The binder covers a largely helical surface of an HNH nuclease domain-containing protein from Enterobacterales, where an acidic patch lies beside a long hydrophobic stretch. It is a 75-residue minibinder with two helices. All structures and binding outcomes here are computer predictions, not measurements.

Target: MAVVPRLNAPSKKMIWQYWIDNGIQRGLDDTRYDNACDFNVCVCCGRESSKLERAHIIPHSLGGSNDVSNYILLCSKCHRESPDIANETALIEWMNEQPTEMESLLRLIQQEMDKYNKETQMTVNEIFIKEIFSELFKKAGTHGGRYSDATKVYIIREALKKIFIQTI

Starting binder, the first running best: MSLEELLKEVQEEIKEKVKKEFKKKFKEAKKKIKKAKNKKELKEAKREYRRVKMKSKHKMRKKFIKFLKILKKLL

This is the structural model for those sequences.
């Protein structure tokens, strides 16, 4: 017997606990199972959001139940892009194929690196060094208006260590 | 240092920091598994251990993503 979805939908906490207990058996890959550890994280892309949606695996209009096993927590973007098919595995298989937030960021970083290398023939370290070097040398003294290469390398290495430690 | 080497170094530092942060929580979760008296208590204790493990992995990814966003901004 069909029930009004709004009044009978399981809570986000119930859905989250279900996928912690059953996600591997249901076919989540390691990445999606790891995302499921927190109900504020989209199972598909891994983005943190307080506004995750309770997505039907099989839509109610196609015979999907209100059982907790027919729901998964997705951000609005991933939910909108997910398949609407009367098949228990379709959404999970599609989801396992999507890029995560980390993979998307790495792709954008690589694209920026490719553009930079084309124009200047610089490595990532040199791009970091140039940016940090400019900032650091605004306050530094010079010897006849010039820093030695050894001075530049040392200062840049110390600045990279500082940034690295602060980021962690 | 190449981009790949930088990323690996940052990931290792994040792993060590998060392992240290979660050490007590893992110890407590393992203790509950050892002390479980019946199937219900064991199931609940194992669920808690899985949650601690997944939260630690999530925190590692979150810190690394924060680093990647900083790196992207500098480029």
């Amino acid at each position: 017997m069909a029930v009004v979805p709004r009044l009978n939908a399981p809570s986000k906490k119930m859905i989250w606990q279900y996928w912690i207990d059953n996600g591997i058996q249901r076919g989540l890959d390691d990445t999606r199972y790891d995302n499921a550890c927190d109900f504020n994280v989209c199972v598909c892309c891994g983005r943190e959001s307080s506004k995750l949606e309770r997505a039907h695996i099989i839509p109610h209009s196609l015979g999907g139940s209100n059982d907790v096993s027919n729901y998964i927590l997705l951000c609005s973007k991933c939910h909108r892009e997910s398949p609407d098919i009367a098949n228990e595995t379709a959404l999970i298989e599609w989801m396992n194929e999507q890029p995560t937030e980390m993979e998307s960021l790495l792709r954008l970083i690589q694209q920026e690196m490719d553009k930079y290398n084309k124009e200047t023939q610089m490595t990532v370290n040199e791009i970091f060094i140039k940016e940090i070097f400019s900032e650091l040398f605004k306050k530094a003294g010079t010897h006849g208006g010039r820093y030695s290469d050894a001075t530049k390398v040392y200062i840049i290495r110390e600045a990279l260590k500082k940034i690295f430690i602060q980021t962690i | 240092m190449s981009l790949e080497e930088l990323l690996k170094e940052v990931q290792e530092e994040i792993k060590e920091k998060v392992k240290k942060e979660f050490k007590k929580k893992f110890k407590e979760a393992k203790k509950k598994i050892k002390k479980a008296k019946n199937k219900k208590e064991l199931k609940e204790a194992k669920r808690e251990y899985r949650r601690v493990k997944m939260k630690s992995k999530h925190k590692m990814r979150k810190k690394f993503i924060k680093f990647l966003k900083i790196l992207k901004k500098l480029l």

## Variant 1

Binder Glu13 touches target Ile168, while Arg47 and Arg61 form salt bridges with target Asp21 and Asp34. What do E13I, R47E and R61S do?

Prediction: Computed binding goes down, and no reliable pose emerges. Removing two positive partners of the acidic patch is a plausible cause.

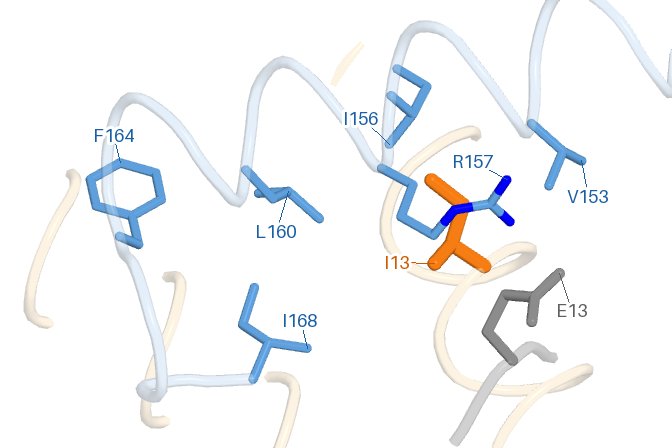
E13I near target Leu160, Phe164 and Ile168, with the old side chain gray, the new one orange and target residues blue. Throughout, dashed lines are the polar contacts of just the one model drawn; a bond that most other predictions lack is treated as absent in the text.

## Variant 2

Binder Val10 has no steady contact, Met54 rests against target Tyr33 and Cys37, and Lys62 pairs with target Glu48. How do V10I, M54F and K62N fare?

Prediction: The modelled interface deteriorates, leaving the placement uncertain. A bulky ring at position 54 or the lost charge could be responsible.

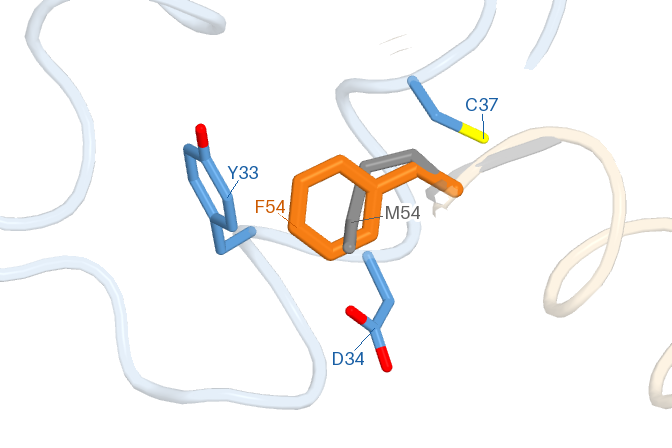
M54F, overlaid on the earlier pose, beside target Tyr33, Asp34 and Cys37.

## Variant 3

Binder Lys55 lacks a steady partner, whereas Leu68 nestles among target Leu105, Leu106 and Ile109. What follows from K55M and L68M?

Prediction: Predicted binding is reduced, with no dependable contacts to inspect. Flexible methionine may fit this patch less well than branched leucine.

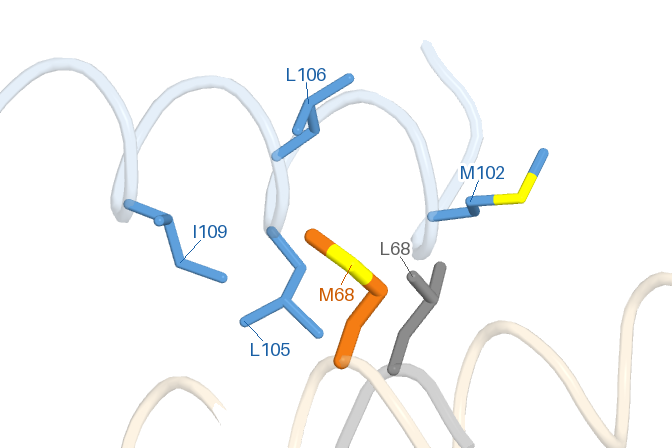
L68M among target Leu105, Leu106 and Ile109.

## Variant 4

Binder Glu48 makes no steady contact, and Ile65 lies against target Glu101 and Met102. What about E48H with I65T?

Prediction: The pair is predicted to impair binding. The pose is unresolved, but small, polar threonine probably gives up hydrophobic packing.

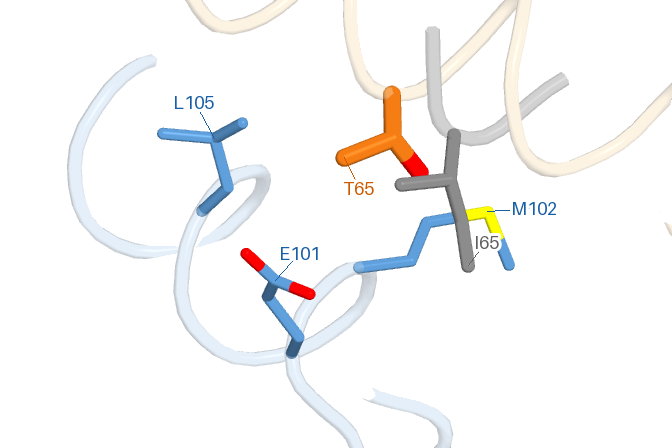
I65T beside target Glu101 and Met102.

## Variant 5

Binder Ile65 and Leu68 together cover target residues from Glu101 to Ile109. What happens with I65V and L68Y?

Prediction: Computed binding goes down, without a trustworthy pose. Valine may underfill its site, or tyrosine may crowd the target's leucines.

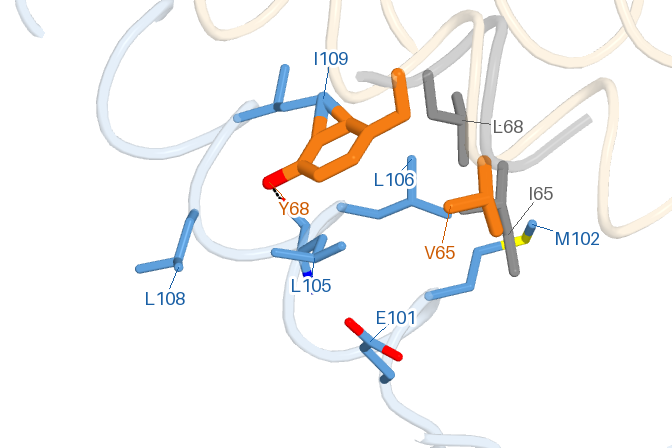
L68Y and I65V near target Met102, Leu105 and Ile109.

## Variant 6

Binder Leu3 touches target Val124, Leu7 grazes target Leu106, and Arg47 pairs with target Asp21. How do L3K, L7T and R47K compare?

Prediction: The combination is predicted to be damaging, and its contacts cannot be read reliably. Making two leucines polar may cost packing, though the arginine swap could also contribute.

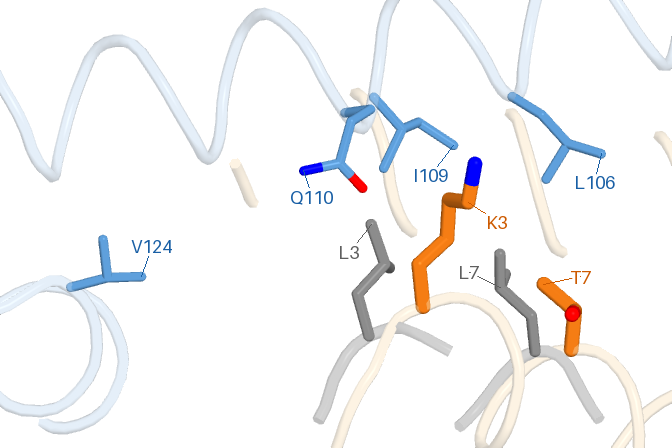
L3K and L7T near target Leu106, Ile109 and Val124.

## Variant 7

Binder Met54, on the second helix, meets target Tyr33 and Cys37. What does M54A do?

Prediction: The modelled interface improves, making this the running best. Ala54 touches target Cys37 and Asp38, and the binder shifts: its Lys43 gains a salt bridge to target Asp21 while its Arg61 loses one to target Asp34. A small side chain probably lets the helix settle more favorably.

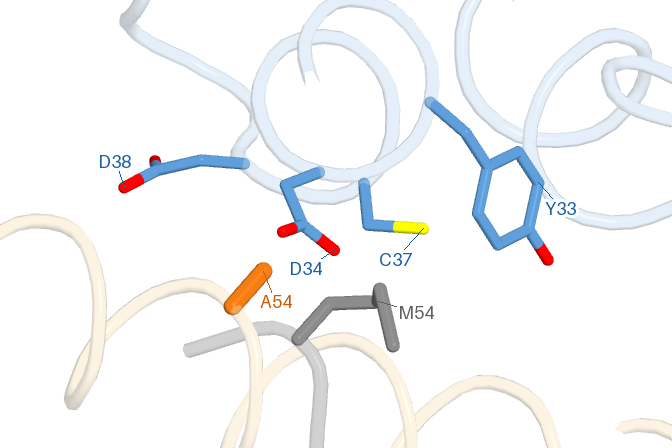
M54A beside target Tyr33, Cys37 and Asp38.

## Variant 8

Binder Arg47 now touches target Gln17 and Ile20 and pairs with Asp21. What is the effect of R47K?

Prediction: Predicted binding is reduced. Lys47 keeps the salt bridge but not the packing, and in the shifted pose binder Lys43 loses target Asp21. Arginine's reach and broad tip seem to matter here beyond its charge.

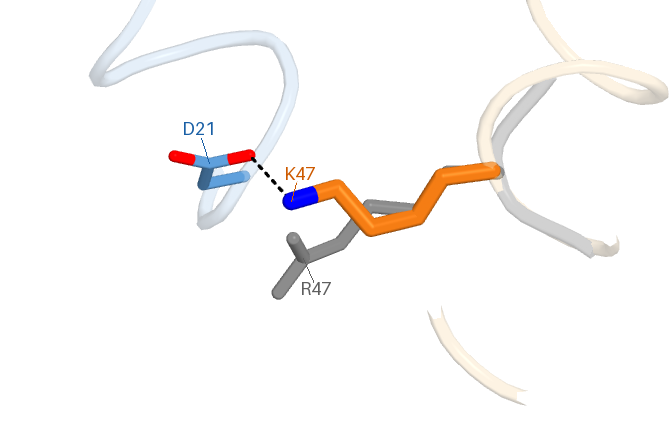
R47K at target Asp21, with the earlier binder overlaid on the variant's pose.

## Variant 9

Neither binder Phe26 nor Lys59 steadily touches the target. What comes of F26L and K59E?

Prediction: Computed binding goes up, and both mutations join the running best. The pose shifts, but neither new residue gains a steady partner, so contacts do not explain the gain.

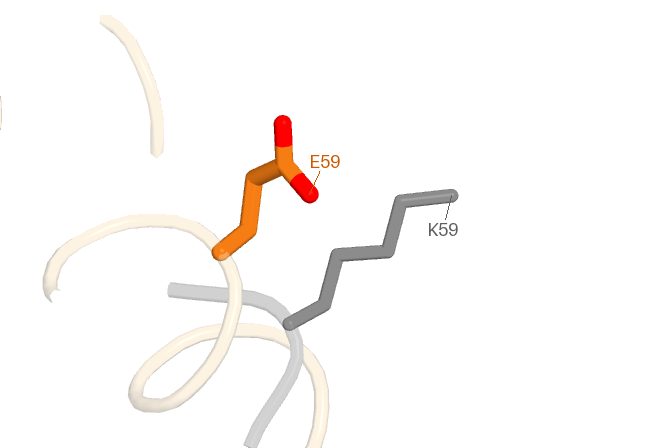
K59E, with no target residue near enough to draw.

## Variant 10

Binder Leu7 brushes target Leu106, and Lys57 lies against target Asp34 in a salt bridge. How do L7K and K57R fare?

Prediction: The modelled interface deteriorates. Both positions keep their contacts, and binder His58 even gains a hydrogen bond to target Asp38 as the pose moves, so the cause is unclear.

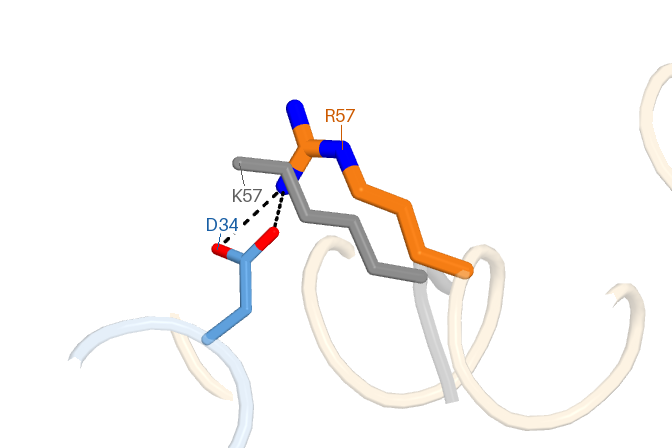
K57R beside target Asp34.

## Variant 11

Binder Ile65 sits against target Glu101 and Met102. What does I65K do?

Prediction: Computed binding goes down sharply, and the binder has no convincing placement. Together with the threonine and valine variants, this suggests that the site needs isoleucine's hydrophobic bulk despite the nearby acid.

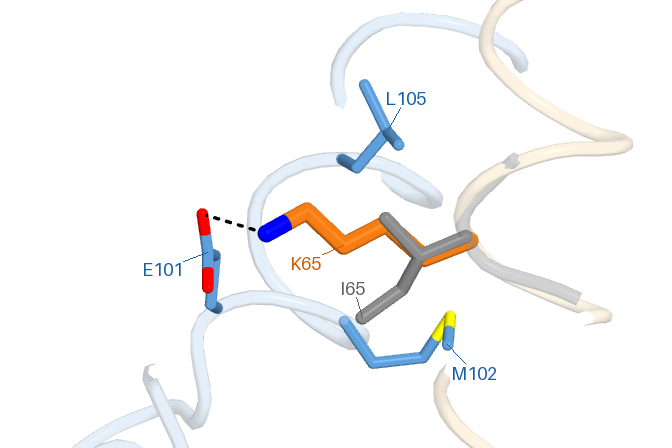
I65K near target Glu101, Met102 and Leu105.

## Variant 12

The binder's terminal Leu75 touches target Met113. What follows from L75F?

Prediction: The mutation is predicted to impair binding, although Phe75 keeps that contact and adds target Tyr116 and Ile127. The accompanying shift in pose may cost more than the ring gains.

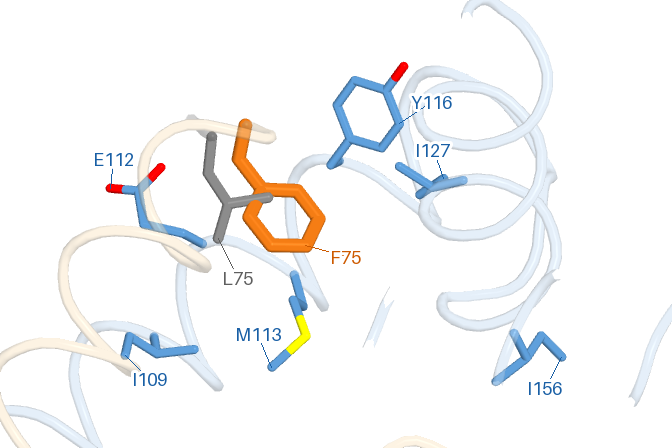
L75F among target Met113, Tyr116 and Ile127.

## Variant 13

Binder His58 touches target Val41, Ile70 has no steady partner, and Leu74 skims target Ile156 and Leu160. What happens with H58L, I70L and L74M?

Prediction: The trio is predicted to be advantageous and enters the running best. Leu58 meets target Asp34 and Asp38, Leu70 reaches target Ile163, and Met74 touches target Ile132. As the pose shifts, binder Arg50 gains a salt bridge to target Asp34, while binder Lys43 loses its own. Better hydrophobic packing may help, but no single mutation can be credited.

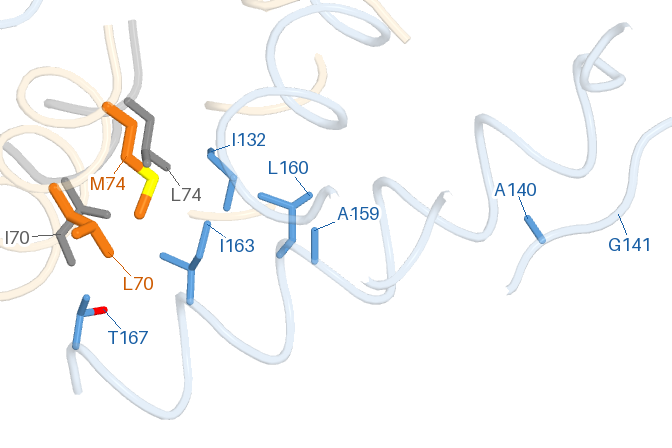
L74M and I70L near target Ile132, Leu160 and Ile163.

## Variant 14

Binder Arg47 still pairs with target Asp21 but no longer touches Gln17. What does R47K do in this setting?

Prediction: Predicted binding is essentially unchanged. Lys47 hardly reaches target Asp21, but binder Arg50 gains a salt bridge to target Asp30, which may compensate. The cost of this swap apparently depends on the surrounding interface.

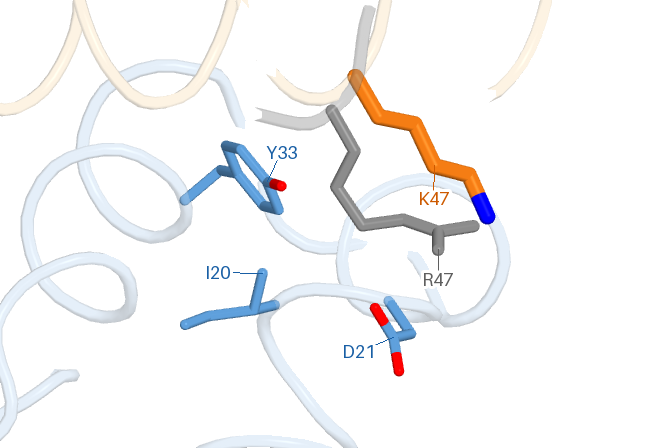
R47K near target Ile20, Asp21 and Tyr33.

## Variant 15

Binder Leu7, on the first helix, only grazes target Leu106. How does L7K fare alone?

Prediction: It is predicted to be damaging. The glancing contact remains, the pose moves and binder Arg50 pairs with target Asp30, none of which explains the loss. Leucine may support the binder's own fold, consistent with every polar replacement tried here.

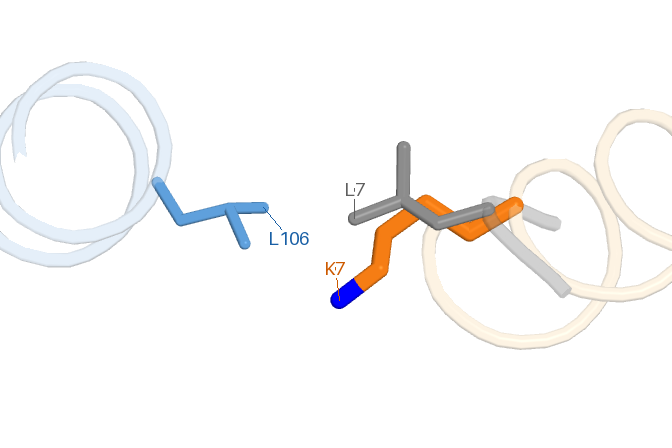
L7K beside target Leu106.

## Variant 16

Binder Leu71 rests against target Ile109 and Phe128. What is the effect of L71Y?

Prediction: Predicted binding is improved, giving a new running best. Tyr71 keeps both contacts and adds a hydrogen bond to target Asn125. In the adjusted pose, binder Phe67 meets target Phe128, and binder Glu13 meets target Leu160 and Lys161. Tyrosine probably suits a hydrophobic site with a polar rim.

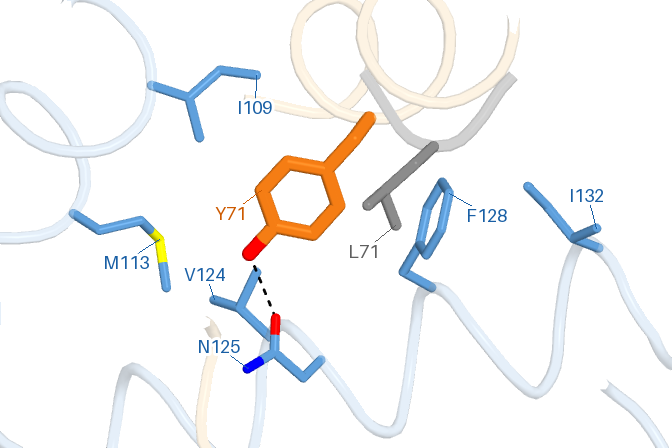
L71Y among target Ile109, Asn125 and Phe128.

## Variant 17

Binder Glu9 lightly touches target Arg157 and Leu160. What does the charge reversal E9K do?

Prediction: It is predicted to be tolerated, without a gain, and is not kept. Lys9 touches target Val153 while contacts elsewhere lapse, including binder Leu58 with target Asp38, so the changes may cancel.

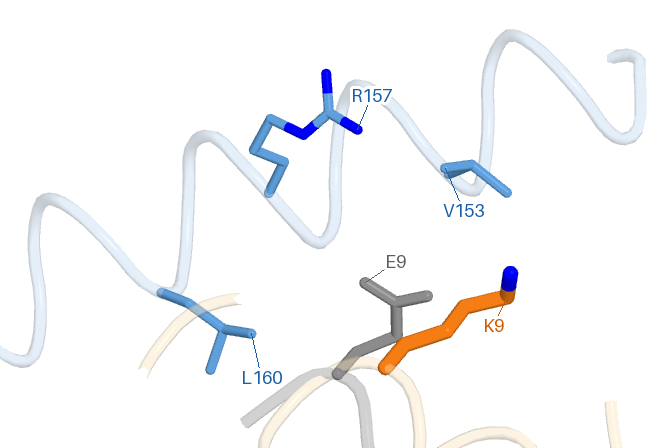
E9K near target Val153, Arg157 and Leu160.

## What this target wants

The overall best is variant 16, carrying F26L, M54A, H58L, K59E, I70L, L71Y and L74M. Its predicted binding is greatly improved over the start, and its interface is modelled with confidence.

Final binder: MSLEELLKEVQEEIKEKVKKEFKKKLKEAKKKIKKAKNKKELKEAKREYRRVKAKSKLEMRKKFIKFLKLYKKML

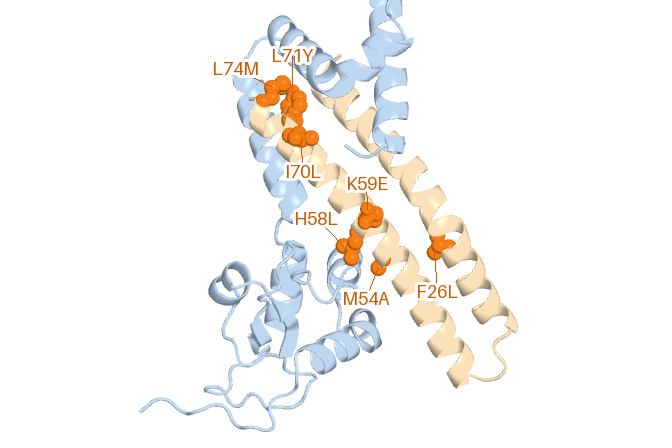
The final complex, with the target pale blue, the binder pale orange and side chains that differ from the start as orange spheres.

Along the target's hydrophobic stretch, from Met102 to Met113, the predictions favor a nonpolar face built from binder Phe64, Ile65, Leu68 and Leu75. Binder Tyr71 extends it with a ring against target Phe128 and a hydrogen bond to Asn125. On the first helix, binder Leu3, Leu6, Val10 and Ile14 add further packing.

At the acidic patch, they favor positive side chains: binder Arg47 facing target Asp21, and Arg50 and Lys57 facing target Asp34. Between these, binder position 54 does best small. Leu58, Leu70 and Met74 in the binder are supported only as a group, as are Leu26 and Glu59.

The predictions argue most strongly against lysine at binder position 65, and also against lysine at 7 and phenylalanine at 75. Replacing binder Leu68 or stripping positive charge from the interface also looks unfavorable, although that evidence comes only from combined mutations.